Nanobody substitutions against a PIN domain nuclease

The target is a PIN domain nuclease from the TACK group.

Target sequence: MKRVVSDASVVVKWFIQEEYSDKALKLRDMHVNGEIYVTAPELLPFEVLNALKYSGLFSLEELKMASISLSSYGIELHSLKGKLAEKALEIAVERDITVYDAAYIALAQELNTILYTADRRLIRKIGKEYSEIVLHISKIP

Starting nanobody, numbered sequentially rather than by an antibody scheme: QVQLQESGGGLVQAGGSLRLSCAASGSISGLDPRGWYRQAPGKQREFVAISVLDLTKYAGSVKGRFTISRDNAKNTVYLQMNSLEPEDTAVYYCNVFKRPRLYWGQGTQVTVSA

Structure prediction before any mutation:
Amino acid sequence: MKRVVSDASVVVKWFIQEEYSDKALKLRDMHVNGEIYVTAPELLPFEVLNALKYSGLFSLEELKMASISLSSYGIELHSLKGKLAEKALEIAVERDITVYDAAYIALAQELNTILYTADRRLIRKIGKEYSEIVLHISKIP
Amino acid sequence: QVQLQESGGGLVQAGGSLRLSCAASGSISGLDPRGWYRQAPGKQREFVAISVLDLTKYAGSVKGRFTISRDNAKNTVYLQMNSLEPEDTAVYYCNVFKRPRLYWGQGTQVTVSA
């Protein structure tokens, strides 16, 4: 069983048609089919729902349906505590990024897997040290 | 674009059963949340049931009496309503969330007589 980490920049594309939605939906379909398992910090639903709300594309009833849909996918959520929190803080300080972003990277390290993201600014800021761990969603096989 | 048409409503005696159907004009997948809502005269529309993937939820007032189901090959959502009570009298609406839009049917009247 193969786990990967995904952040809100990818998961939002499961709900909004944007650049790389085809790749993001491929990841969603692999997860639903049991070919791969998407994981994330518990922060993920907050970030996704906030992004959908501010997109202006959804009525309140549509946002509620999106929340139910997101819950139904069964993304494995991890609490930011203990060794995971320590790893996230080390990354955040070392690379001068937010703890929010660092949590996703720390989880990928903890699970010995890849973080898929659509956030090119994060990829540039985290640098070459993390280039085999933090990949753009376009690189999904 | 999805168009939804409910059927199966009508007049029924308390304790009786009805099965509502909701036919969709477009393709609906297991990934698209689908549900039933109802509106009694003078009241706001209220949640009855919803289904998506392995997730199914019911309003407390109907749990154990109503069952939502679907036939994806027929693009149809069902609501089996058992042990009906006069308080279940309402117009029943189906809906489907097919990202990013929520689509509603026109409604079907259910009237439960004492």

All structures and binding changes here are computed predictions, not measurements.

Design 1 puts tryptophan in place of Arg99 and isoleucine in place of Leu102, both in the binder's CDR3 loop. Arg99 lies against target Phe15 and Leu25, near the like-charged Arg28, while Leu102 touches target Glu61, Glu62 and Met65. The variant's predicted grip is tighter than before, and it becomes the parent, the design on which further substitutions are made. In a shifted pose, Trp99 meets target Phe15, Phe58, Met65 and Ala66 and hydrogen-bonds to Ser69 and, through its backbone, Arg28. Ile102 keeps only target Glu62. Trading a repelled charge for a large ring plausibly suits this hydrophobic patch, though the two substitutions cannot be separated.

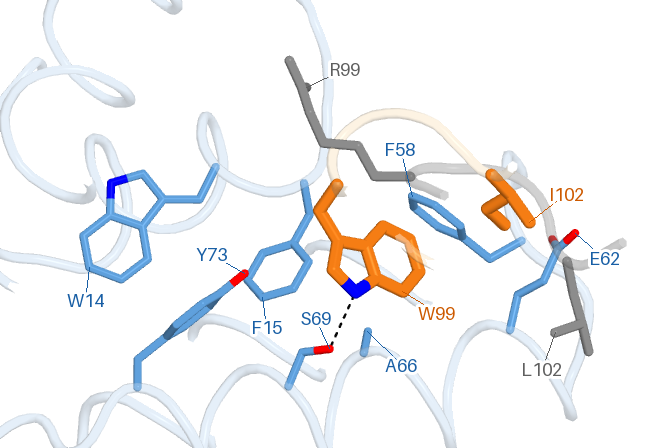
Tryptophan in place of Arg99 and isoleucine in place of Leu102, with old side chains gray, new ones orange, and target residues including Phe15, Phe58 and Glu62 blue. Here and below, any dashes link polar atoms that lie close in one sampled model; the text counts only contacts that most of the models share.

Design 2 puts alanine in place of both Pro33 and Val52, isoleucine in place of Leu55 and tyrosine in place of Ile102. The first three only graze the target around Ile68, Ser69 and Ser72, while Ile102 rests on target Glu62. The set is a large predicted loss for binding, so the parent stays. No reliable pose emerges, leaving no contacts to explain the loss.

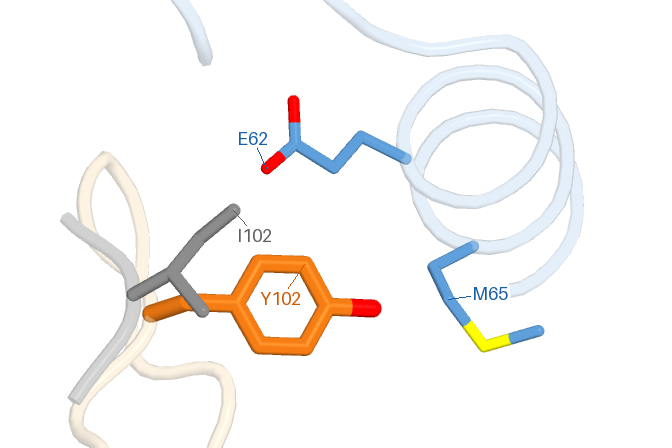
Tyrosine in place of Ile102, laid onto the parent's pose beside target Glu62 and Met65.

Design 3 has threonine in place of Ile50, arginine in place of Pro100, and valine in place of both Leu53 and Ile102. Ile50 touches target Met65, Leu53 skims target Ser72, Pro100 covers target Phe15, Ile16 and Leu25, and Ile102 meets target Glu62. Modeling suggests that this set greatly loosens binding relative to the parent. The binder cannot be placed with confidence; a charge facing hydrophobic residues is one possible cause.

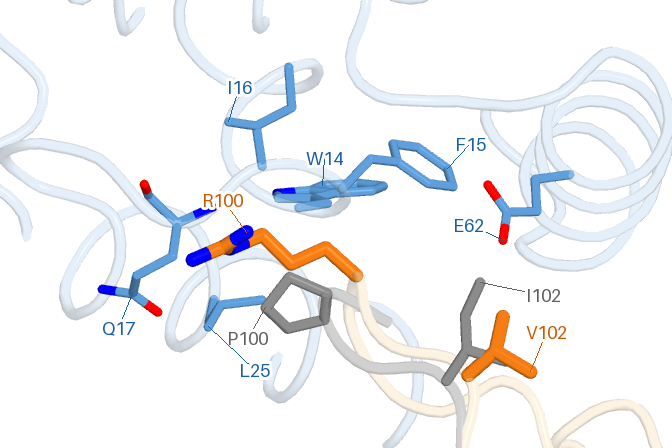
Arginine in place of Pro100 and valine in place of Ile102, laid onto the parent's pose near target Phe15, Ile16, Leu25 and Glu62.

Design 4 puts tyrosine in place of Lys98, which has no steady contact, and serine in place of Pro100, which covers target Phe15, Ile16 and Leu25. Introduced into this binder, the pair is a predicted setback. The pose shifts, Tyr98 finds no partner, and Ser100 touches target Phe58 and hydrogen-bonds to the Phe15 backbone. Binder Trp99 loses its packing against target Phe15, which may contribute.

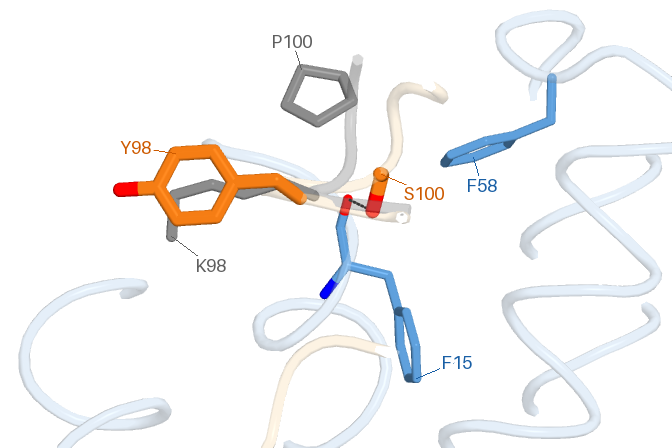
Serine in place of Pro100 and tyrosine in place of Lys98, with target Phe15 and Phe58 and the parent laid onto the new pose.

Design 5 puts glycine in place of Trp99 and alanine in place of Pro100, residues that together cover the target patch around Phe15, Leu25 and Phe58. The variant's predicted grip is far looser than before. It has no dependable pose, probably because so much hydrophobic surface is gone from the loop.

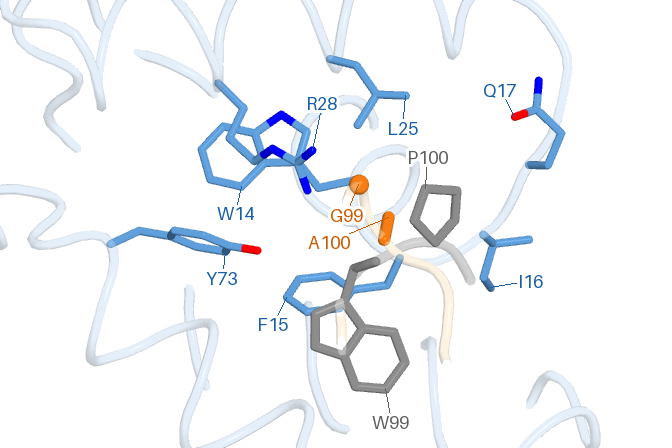
Glycine in place of Trp99 and alanine in place of Pro100, laid onto the parent's pose near target Phe15, Ile16 and Leu25.

Design 6 has isoleucine in place of Thr56, leucine in place of Phe97, serine in place of Pro100 and lysine in place of Arg101. Phe97 touches target Met65, Pro100 sits on the target's Phe15 patch, and the others lack steady contacts. The set is a predicted gain for binding, and all four substitutions pass into the new parent. The pose shifts: Leu97 meets target Glu62, Met65 and Ala66, Ser100 meets target Leu57 and Phe58, Lys101 grazes target Glu62, and Ile56 stays free. Serine at 100 also appears in design 4, so the gain may reflect how the whole combination reseats the loop.

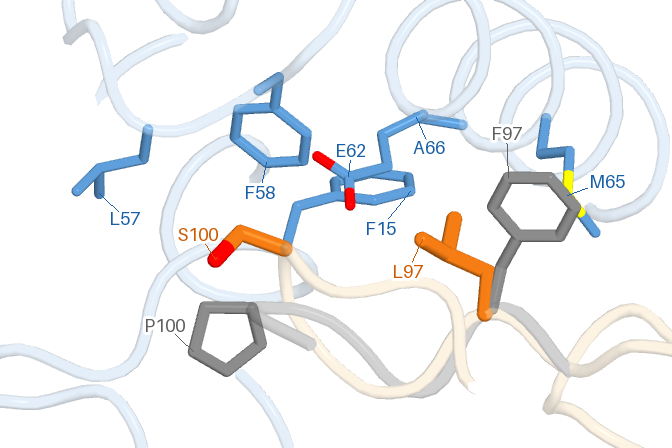
Serine in place of Pro100 and leucine in place of Phe97 near target Leu57, Phe58, Glu62 and Met65, with the parent laid onto the new pose.

Design 7 alters CDR1, with lysine in place of Gly30 and phenylalanine in place of Leu31. Gly30 has no steady partner, and Leu31 lies against target Arg28 and Val32. The modeled complex suggests that the pair tightens binding, and this design becomes the parent. Phe31 keeps both contacts and adds target Asp29 and Tyr73, while Lys30 only brushes target Val32 and Asn33. The broader ring may fill this site better, although a contribution from the lysine cannot be excluded.

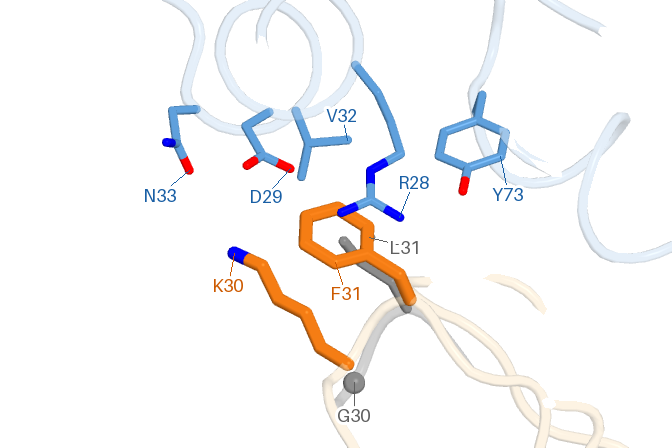
Phenylalanine in place of Leu31 and lysine in place of Gly30, beside target Arg28, Asp29, Val32, Asn33 and Tyr73.

Design 8 puts valine in place of both Phe31 and Leu53, leucine in place of Ile50 and glycine in place of Leu97. Phe31 and Leu53 share target Val32 and Tyr73, while Ile50 and Leu97 share target Met65. In this binder, the set is a large predicted setback. Leu50 keeps its contacts, but Val31 loses target Asp29, Val53 loses target Val32, and Gly97 touches nothing steadily. Shrinking three side chains likely leaves the interface underfilled.

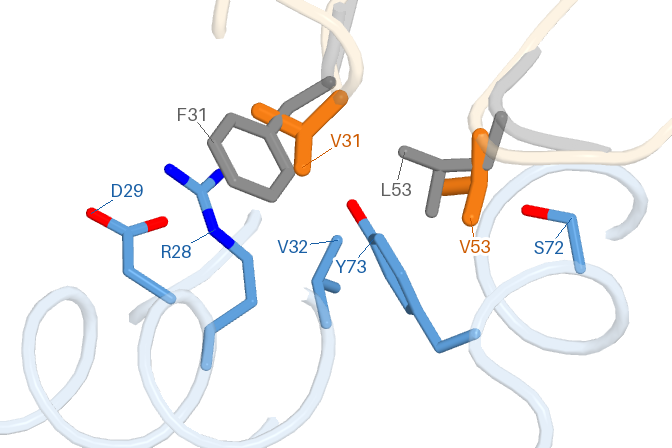
Valine in place of both Phe31 and Leu53, beside target Asp29, Val32, Ser72 and Tyr73.

Design 9 puts arginine in place of Trp99 and lysine in place of Ser100. In this parent, Trp99 lies along target Trp14, Phe15, Ile16, Gln17 and Leu25, and Ser100 touches target Leu57 and Phe58. The variant's computed grip is much looser than before. No credible pose is found, and two positive charges probably suit this largely nonpolar surface poorly.

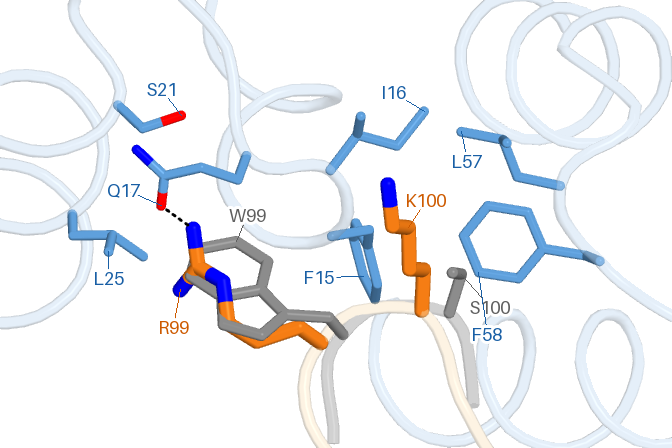
Arginine in place of Trp99 and lysine in place of Ser100, with target Phe15, Ile16, Leu25 and Phe58.

Design 10 has tyrosine in place of both Leu55 and Ile102. Leu55 touches target Ser71 and Ser72, and Ile102 now touches target Glu61, Glu62 and Met65. The pair is a large predicted loss for binding. The pose is uncertain, as in design 2, which also carries Tyr102. The ring may be too bulky there, but neither design isolates it.

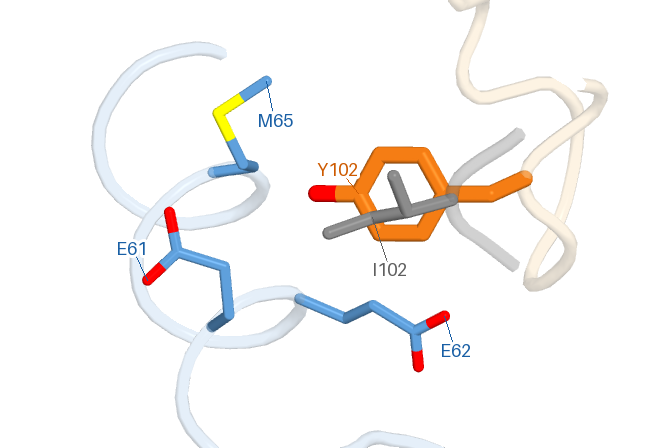
Tyrosine in place of Ile102, with target Glu61, Glu62 and Met65.

Design 11 puts aspartate in place of both Phe31 and Asn95, isoleucine in place of Val52 and threonine in place of Leu55. Phe31 covers the site around target Asp29 and Val32, Asn95 touches target Met65, Val52 touches target Ile68, and Leu55 meets target Ser71 and Ser72. Modeling suggests that these changes greatly loosen binding. No pose is trustworthy, but new negative charges beside target Asp29 and the nonpolar Met65 could be costly.

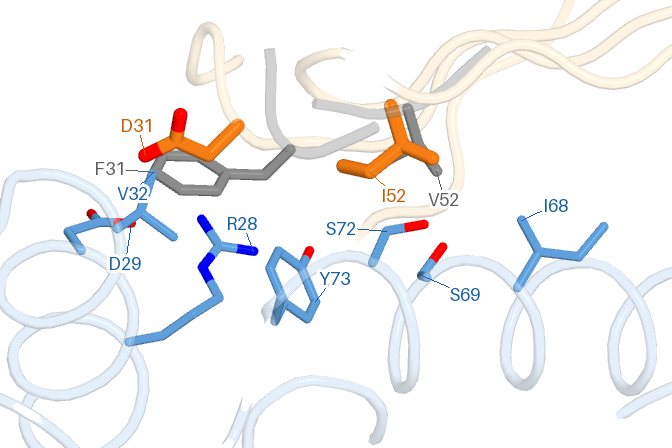
Aspartate in place of Phe31 and isoleucine in place of Val52, with target Asp29, Val32, Ile68 and Tyr73.

Design 12 puts glycine in place of Phe31, which touches target Arg28, Asp29, Val32 and Tyr73, and leucine in place of Ile50, which touches target Met65 and Ile68. Introduced into the parent, the pair is a major predicted setback. Gly31 makes backbone hydrogen bonds to target Ser69 and Tyr73, and Leu50 keeps only target Ile68. The new bonds apparently cannot repay the lost packing.

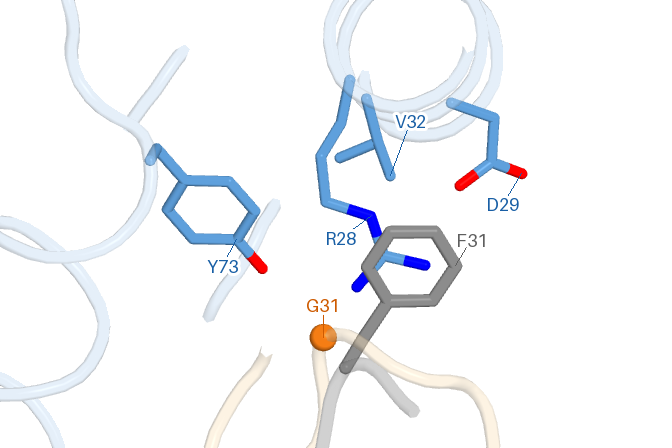
Glycine in place of Phe31, with target Arg28, Asp29, Val32 and Tyr73.

Design 13 alters CDR2, with tyrosine in place of Leu53 and serine in place of Lys57. Leu53 sits against target Val32, Ser72 and Tyr73, and Lys57 against target Ile68. The variant's predicted grip is far looser than the parent's. Tyr53 retains only target Val32, Ser57 hydrogen-bonds to target Ser72, and binder Phe31 loses target Tyr73. The larger ring may disturb the site that binder positions 31 and 53 share.

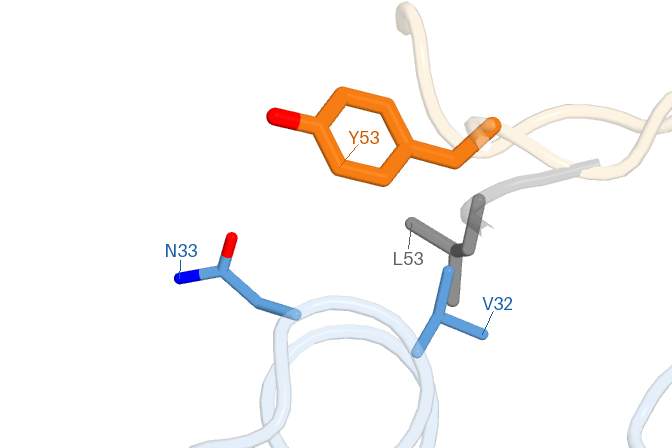
Tyrosine in place of Leu53 near target Val32 and Asn33, with the parent laid onto the new pose.

Design 14 puts tyrosine in place of Phe31, at the site around target Val32, and serine in place of Leu97, which touches target Glu62, Met65 and Ala66. The pair is a large computed loss for binding. Tyr31 keeps the ring's contacts and adds a hydrogen bond to target Asp29, whereas Ser97 holds only target Met65. Lost packing at 97 seems the likelier cause, though burying the tyrosine hydroxyl could also cost something.

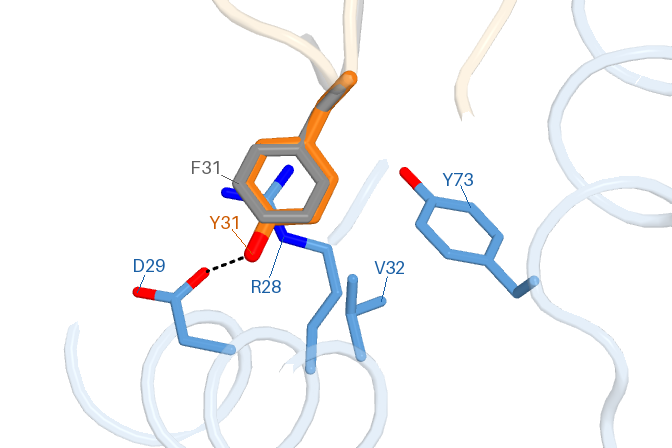
Tyrosine in place of Phe31, beside target Arg28, Asp29, Val32 and Tyr73.

Design 15 puts glycine in place of Phe31 and leucine in place of Ile102, which cover the target around Val32 and Glu62 respectively. The modeled complex suggests that the pair sharply loosens binding. Gly31 offers only a backbone hydrogen bond to target Tyr73. Leu102 touches target Glu62 and Met65 but loses Glu61 and the backbone hydrogen bond to Glu62. As in design 12, the missing ring is a likely cause.

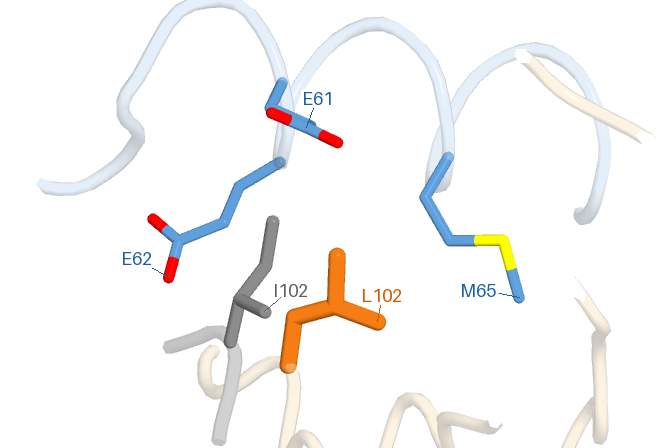
Leucine in place of Ile102, with target Glu61, Glu62 and Met65.

Design 16 puts tyrosine in place of Leu97 and leucine in place of Ile102, residues that both lie on target Glu62 and Met65. Introduced into this binder, the pair is a large predicted setback. Both positions keep their contacts, and Tyr97 adds target Phe58 and a hydrogen bond to the Glu62 backbone, so local contacts do not explain the result. Binder Val52, Leu55 and Asn95 each lose a contact, suggesting that the extra bulk may unsettle packing elsewhere.

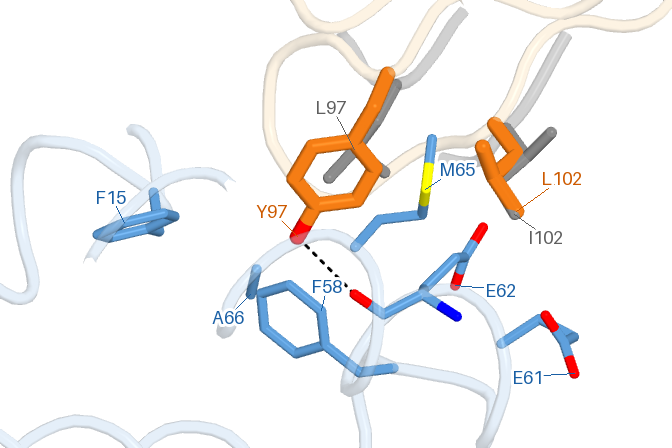
Tyrosine in place of Leu97 and leucine in place of Ile102, beside target Phe58, Glu62, Met65 and Ala66.

The best overall is design 7, with a confidently modeled interface and far better predicted binding than the start. It carries Lys30, Phe31, Ile56, Leu97, Trp99, Ser100, Lys101 and Ile102.

Final sequence: QVQLQESGGGLVQAGGSLRLSCAASGSISKFDPRGWYRQAPGKQREFVAISVLDLIKYAGSVKGRFTISRDNAKNTVYLQMNSLEPEDTAVYYCNVLKWSKIYWGQGTQVTVSA

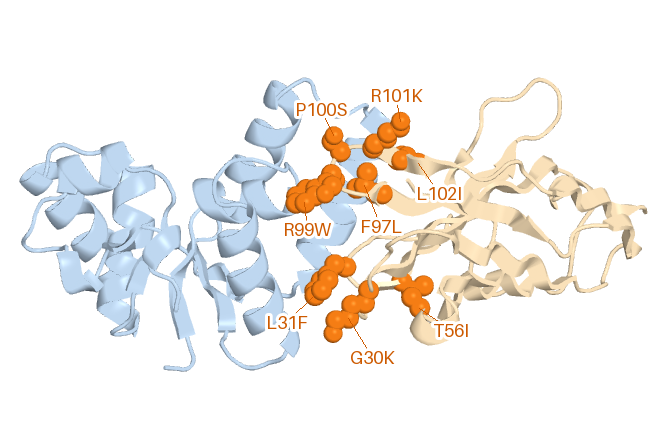
The whole final complex, with the target pale blue, the binder pale orange and side chains that differ from the start as orange spheres.

The predictions favor a binder that covers three target areas with well-fitted, mostly hydrophobic side chains, though no substitution is tested alone. At the patch formed by target Trp14 to Gln17 and Leu25, they favor tryptophan at binder position 99, with a small serine at 100 against nearby Leu57 and Phe58. Around target Val32 and Tyr73, they favor phenylalanine at 31 and leucine at 53. Along the helical stretch from target Glu61 to Ser72, they favor the binder's aliphatic Ile50, Val52, Leu55, Leu97 and Ile102, supported by Lys57, Asn95 and a hydrogen bond from framework Tyr37 to target Glu61.

They disfavor combinations that put positive charge at binder positions 99 or 100, put aspartate at 31 and 95, shrink 31, 97 or 99 to small side chains, or place tyrosine at 53, 55, 97 or 102. In these models, added hydrogen bonds do not make up for lost hydrophobic fit.